User: What surface does this minibinder cover on its target, a DUF3768 domain-containing protein from Hyphomicrobiales?

Target: MKQADAIRRLNDQFRQTFVGGTVLTTVGVRELSDADQVAIIRAVQRFDDFHPENDPFEEHDFGAFDHDGTRYFWKIDYYDLDLRHRSKDPADPAFTMHVLTIMRADEY

Starting binder: MLKKLSEKQVEEIKKVFRENGIKEKNITVDPDDNGFIFLVRSEELGKVFIFVIQFGTLAILEMGVGYVFNSDKPLTIEELLEIIDEFFKKERQ

In silico complex, binder last:
Amino acid sequence: MKQADAIRRLNDQFRQTFVGGTVLTTVGVRELSDADQVAIIRAVQRFDDFHPENDPFEEHDFGAFDHDGTRYFWKIDYYDLDLRHRSKDPADPAFTMHVLTIMRADEY
Amino acid sequence: MLKKLSEKQVEEIKKVFRENGIKEKNITVDPDDNGFIFLVRSEELGKVFIFVIQFGTLAILEMGVGYVFNSDKPLTIEELLEIIDEFFKKERQ
Repeated sequence: MKQADAIRRLNDQFRQTFVGGTVLTTVGVRELSDADQVAIIRAVQRFDDFHPENDPFEEHDFGAFDHDGTRYFWKIDYYDLDLRHRSKDPADPAFTMHVLTIMRADEY
Repeated sequence: MLKKLSEKQVEEIKKVFRENGIKEKNITVDPDDNGFIFLVRSEELGKVFIFVIQFGTLAILEMGVGYVFNSDKPLTIEELLEIIDEFFKKERQ
């Protein structure tokens, strides 16, 4: 419970600022016009459509949205700092690399 | 301390991009109440960068790679312009 709150705060801060982790986009996002890429990036930053069906642990680590008739996903994965294994302590940024991936839904 | 960039400040930032070889058509700006996103396409470097100025801080991301810079504290406009200029000079080396 307290760990989920700490994870959620880190994820929200990272998603909203892109500070504290690595951001990846897939070809389905990068092939868009520059204006559409920026709009998708901003939509990820502003995302707030969390509910129990899509966010059962309240970690704010996944979301889906529509842009111009096409569906996109974003998600945050947690790795140890050498990126070899998933992090054992995702609530502690000193030991965790957060990886945010933004993708077209059919690339997932 | 930067909260929201004025139109003059946006133009100053764009000028630094242009002085570093970025064509106007390759700068995309998305203003917001809390800050700005600049998507910057460098034909010279073959790279796309996102400059995120939000909550008074700067993050620079290379698309496909991840972040390459963030500030520890809020920046003045002068500090922001200097960081952007030095970023591109370093990338050209």

Advisor: Its strands cover a target helix bearing charged Asp34, Arg42 and Arg46 around hydrophobic Val38 and Ile41, and reach a neighbouring patch at Phe18 and Val23. All structures and outcomes here are computed predictions, untested by experiment.

User: The starting binder is the current lead. True or false: its D30S mutant binds less tightly.

Advisor: False; predicted binding is roughly equal. On binder strand 1, Asp30 touches target Val38 and forms a salt bridge with Arg42. Serine loses both contacts but keeps the hydrogen bond from its backbone to Arg42, so that bridge seems dispensable here.

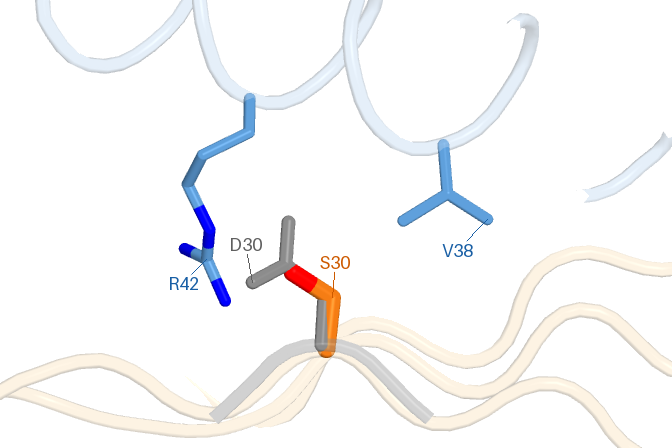
D30S beside target Val38 and Arg42, with the old side chain gray, the new one orange and target residues blue. Dashes in these pictures mark polar contacts in a single prediction; some don't hold up in repeat predictions, and the text doesn't count them.

User: Is R41P likely to make the binder stickier?

Advisor: No, likely far less sticky. Arg41, on binder strand 2, pairs with target Asp34, and the mutant has no reliable docked arrangement. Proline may disrupt the strand's backbone.

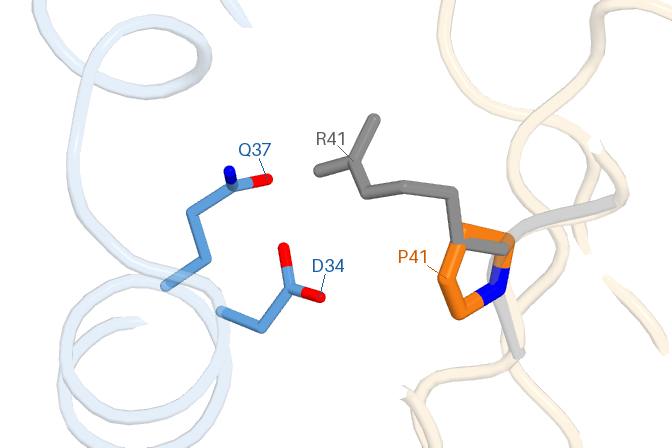
R41P overlaid on the lead's pose, near target Asp34 and Gln37.

User: Is F36Y likely to strengthen binding?

Advisor: No, probably neutral. Either ring on binder strand 2 only grazes target Arg42, so the added hydroxyl appears to offer little. Binder Asp32 loses its salt bridge to that arginine.

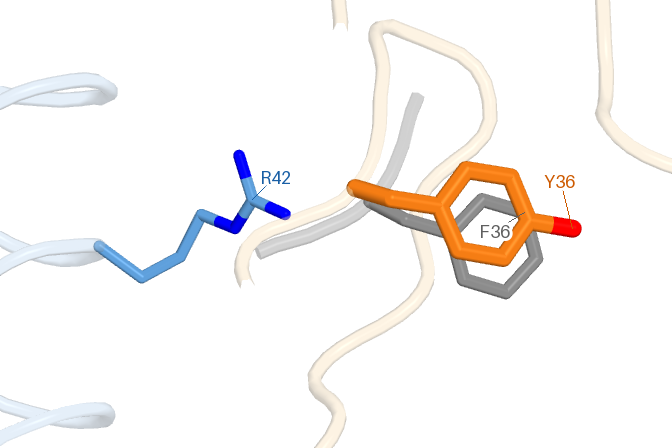
F36Y beside target Arg42.

User: How's binding affected by L39Y?

Advisor: Very negatively, in the prediction. Leu39, on binder strand 2, nestles against target Asp34, Gln37 and Val38. The mutant cannot be placed with confidence, perhaps because tyrosine is too bulky for that space.

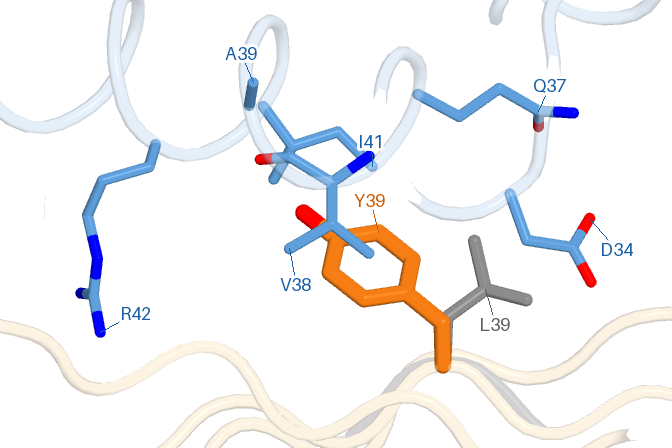
L39Y overlaid on the lead's pose, near target Asp34, Gln37, Val38 and Ile41.

User: Does the R41H mutant bind less well than the current lead?

Advisor: Yes, it is predicted to bind far less well. No dependable pose emerges. Histidine is shorter than arginine and mostly uncharged, so it may be a poor partner for target Asp34.

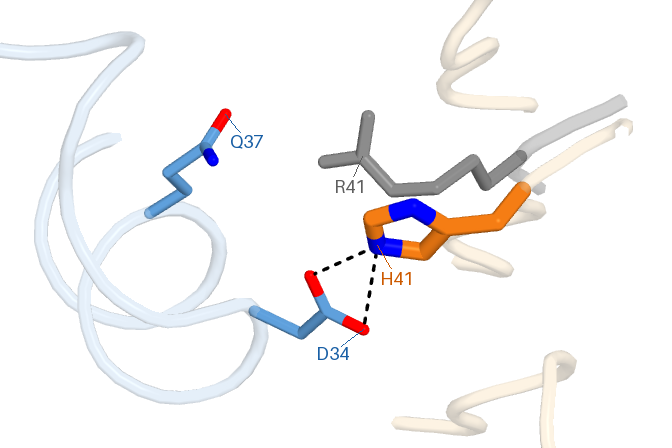
R41H beside target Asp34 and Gln37.

User: True or false: the G64N mutant binds less tightly than the current lead.

Advisor: False; modelled binding is about equal. Gly64, in a binder loop, skims target Thr25. Asparagine touches and hydrogen-bonds to target Arg30, but binder Leu39 loses contact with target Gln37, possibly offsetting the gain.

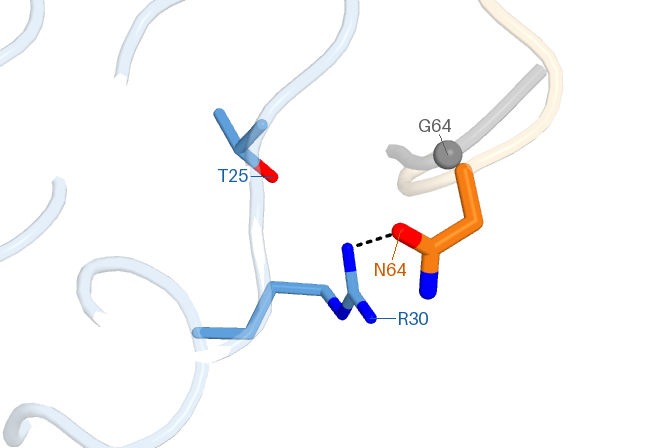
G64N beside target Thr25 and Arg30.

User: Is D30A likely to make the binder stickier?

Advisor: No, likely less sticky. Alanine cannot make aspartate's salt bridge to target Arg42, and its docking is uncertain. Since serine is tolerated, this position may prefer a small polar side chain.

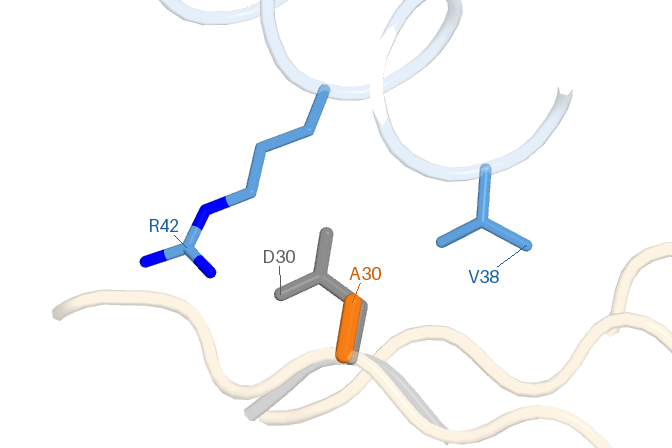
D30A beside target Val38 and Arg42.

User: Is R41V likely to strengthen binding?

Advisor: No, it probably weakens it greatly. Valine cannot pair with target Asp34, and no convincing complex forms in the model. Valine generally suits strands, so strand preference alone seems insufficient here.

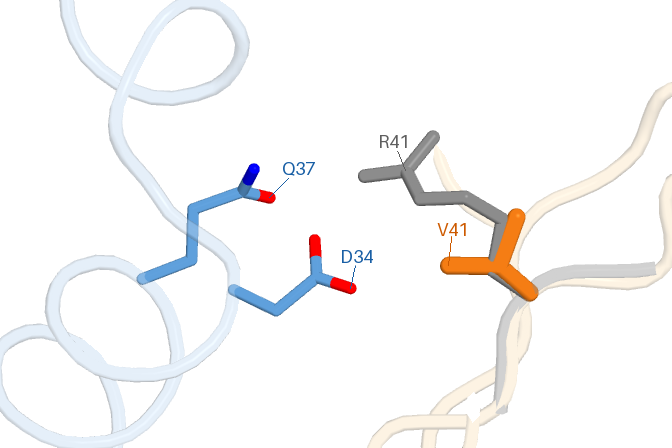
R41V overlaid on the lead's pose, near target Asp34 and Gln37.

User: How's binding affected by P31V?

Advisor: Very positively, by prediction, and this mutant becomes the current lead. Proline on binder strand 1 grazes target Arg42 and Arg46; valine grazes only Arg42. Elsewhere, binder Asp30 gains a salt bridge to target Arg46, while binder Gln54 and Met63 reach target Thr17 and Arg30, respectively. Valine may help indirectly by allowing a more regular strand.

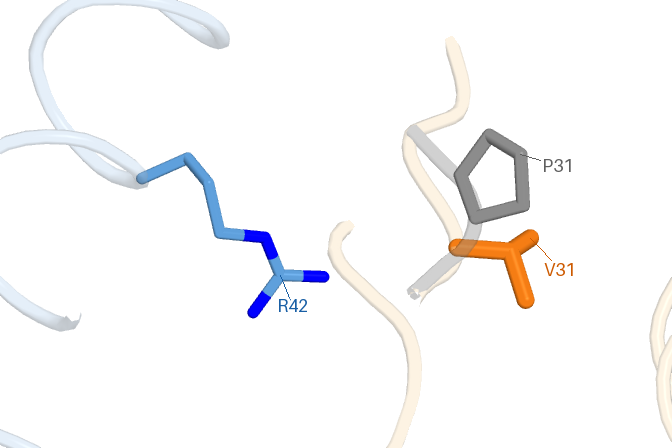
P31V beside target Arg42.

User: Does the A59F mutant bind less well than this new lead?

Advisor: Yes, less well in the prediction. Ala59, on binder strand 4, rests against target Phe18. Phenylalanine also reaches target Val23, but binder Thr28 loses its packing and binder Asp30 its bridge to target Arg46. The larger ring may shift the sheet.

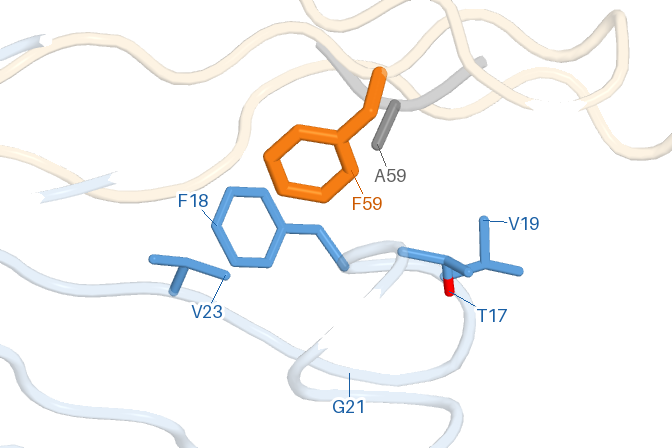
A59F beside target Phe18, Val19 and Val23.

User: True or false: the A59P mutant binds less tightly than the current lead.

Advisor: True, it is expected to bind less tightly. Proline keeps the contact with target Phe18 and adds Val19, with further gains elsewhere. The contacts don't explain the decline; strain in the strand might.

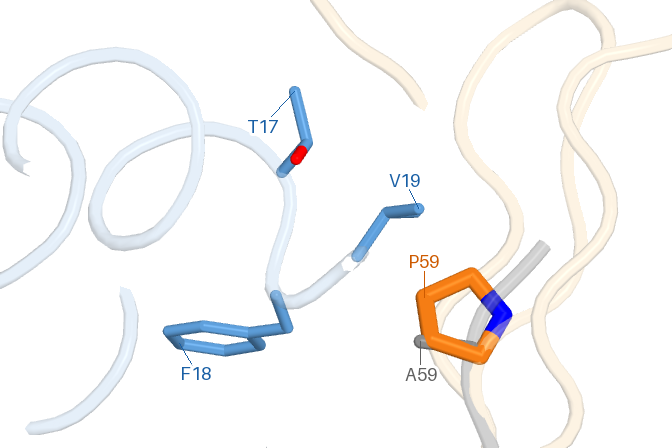
A59P beside target Thr17, Phe18 and Val19.

User: Is L39I likely to make the binder stickier?

Advisor: No, likely much less sticky. Isoleucine still meets target Asp34 and Val38 but misses Gln37. Other contacts rearrange, and binder Asp30 loses its bridge to target Arg46. Together with the tyrosine result, this suggests that leucine's particular shape matters.

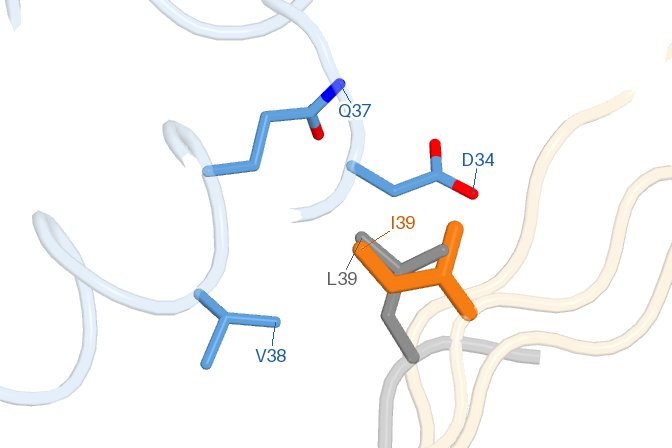
L39I beside target Asp34, Gln37 and Val38.

User: Is D30E likely to strengthen binding?

Advisor: No, it probably weakens it sharply. The lead's Asp30 pairs with target Arg42 and Arg46, whereas the mutant has no trustworthy pose. Glutamate keeps the charge, so its extra length is the likely problem.

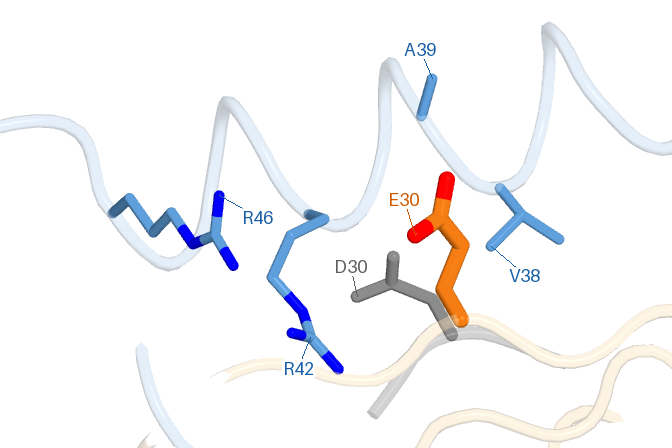
D30E beside target Val38, Arg42 and Arg46.

User: How's binding affected by V68N?

Advisor: It isn't, really, in the model. Val68, on binder strand 5, has no consistent target contact, while asparagine hydrogen-bonds to the backbone of target Gly21. Losing binder Thr28's packing and binder Asp30's bridge to target Arg46 may cancel that benefit.

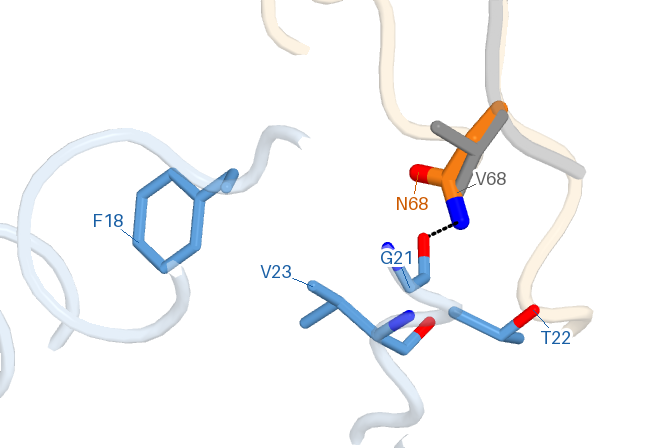
V68N beside target Phe18, Gly21, Thr22 and Val23.

User: Does the D32Y mutant bind less well than the current lead?

Advisor: Yes, predicted binding is weaker. Asp32, on binder strand 1, forms salt bridges with target Arg42 and Arg46. Tyrosine merely leans on Arg42, and binder Asp30 also loses its bonds to both arginines. This basic patch appears to favor a negative charge here.

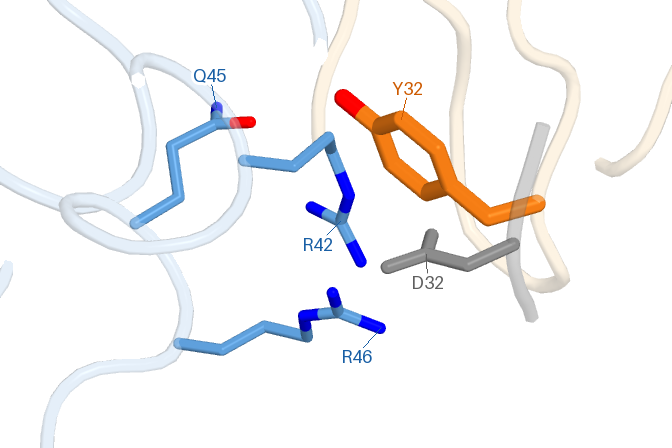
D32Y beside target Arg42, Gln45 and Arg46.

User: True or false: the F36A mutant binds less tightly than the current lead.

Advisor: False; it is predicted to bind more tightly, and becomes the current lead, retaining P31V. Alanine, like phenylalanine, only brushes target Arg42, and some contacts elsewhere disappear, including binder Gly35's backbone hydrogen bond to that arginine. The contacts don't account for the improvement.

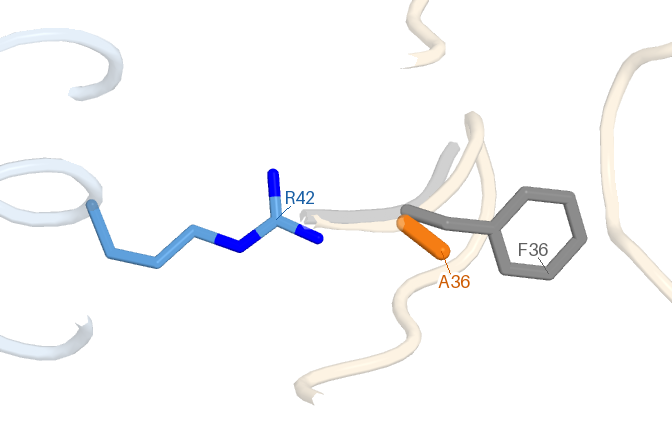
F36A beside target Arg42.

User: Is Y67T likely to make the binder stickier?

Advisor: Yes, likely stickier, so this substitution joins the current lead. On binder strand 5, both residues touch target Thr22, but threonine also hydrogen-bonds to the backbone of target Val23 through its own backbone and its hydroxyl. Binder Asn70 gains a hydrogen bond to target Gly21, and binder Gln54 one to target Gln45. Threonine favors strands and may help the two proteins pair edge to edge.

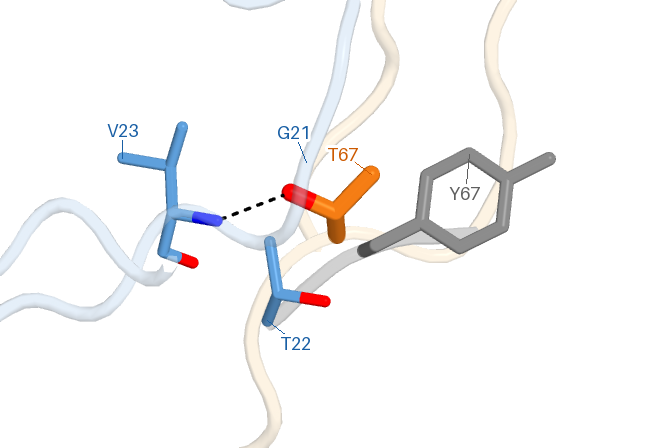
Y67T beside target Gly21, Thr22 and Val23.

User: Is R41Y likely to strengthen binding?

Advisor: No, probably neutral, so the current lead stays. Tyrosine gives up arginine's packing and salt bridge with target Asp34 and finds no steady replacement, while binder Asp30 gains packing against target Arg42. The bridge thus seems inessential in this lead, and its loss alone may not explain the proline, histidine and valine results on the starting binder.

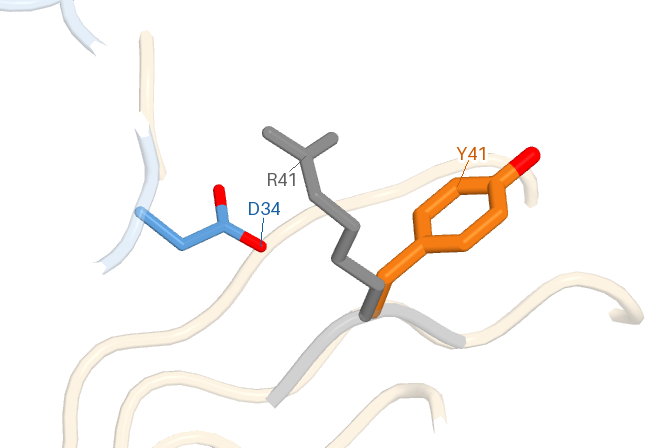
R41Y beside target Asp34.

User: Which design comes out best overall?

Advisor: The one combining P31V, F36A and Y67T, which is predicted to bind far better than the start.

Its sequence: MLKKLSEKQVEEIKKVFRENGIKEKNITVDVDDNGAIFLVRSEELGKVFIFVIQFGTLAILEMGVGTVFNSDKPLTIEELLEIIDEFFKKERQ

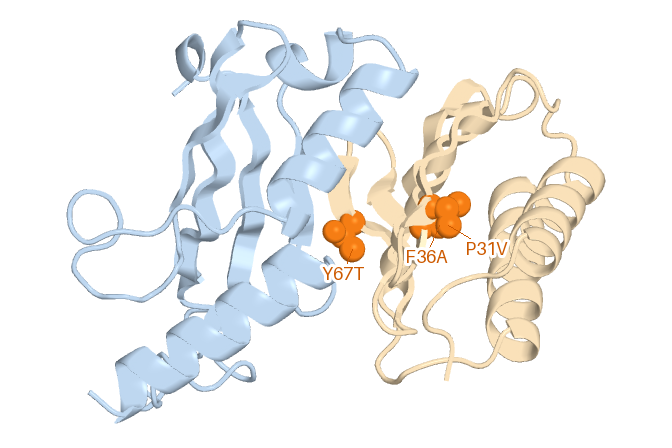
The final complex, with the target pale blue, the binder pale orange and the P31V, F36A and Y67T side chains as orange spheres.

User: What does this target want from a binder?

Advisor: The predictions favor a sheet that meets the target's basic patch, hydrophobic surface and exposed strand together. Facing target Arg42 and Arg46, they favor aspartate at binder position 32 and a short polar residue at 30. In the middle, binder Leu39 fits against the target helix, supported by binder Ile37 and Ile50, while binder Val52, Ala59 and Leu61 cover target Phe18; of these, only positions 39 and 59 are probed by substitution. At the edge, threonine at binder position 67 bonds to the backbone of target Val23. Valine at binder position 31 and alanine at 36 are favored despite little direct contact.

On the binder, the predictions disfavor proline at strand positions 31, 41 and 59, alanine or glutamate at 30, tyrosine at 32, isoleucine or tyrosine at 39, and phenylalanine at 59. Position 41 accepts arginine or, in the final background, tyrosine, while histidine and valine fare poorly in the starting one. Added contacts alone do not assure better predicted binding.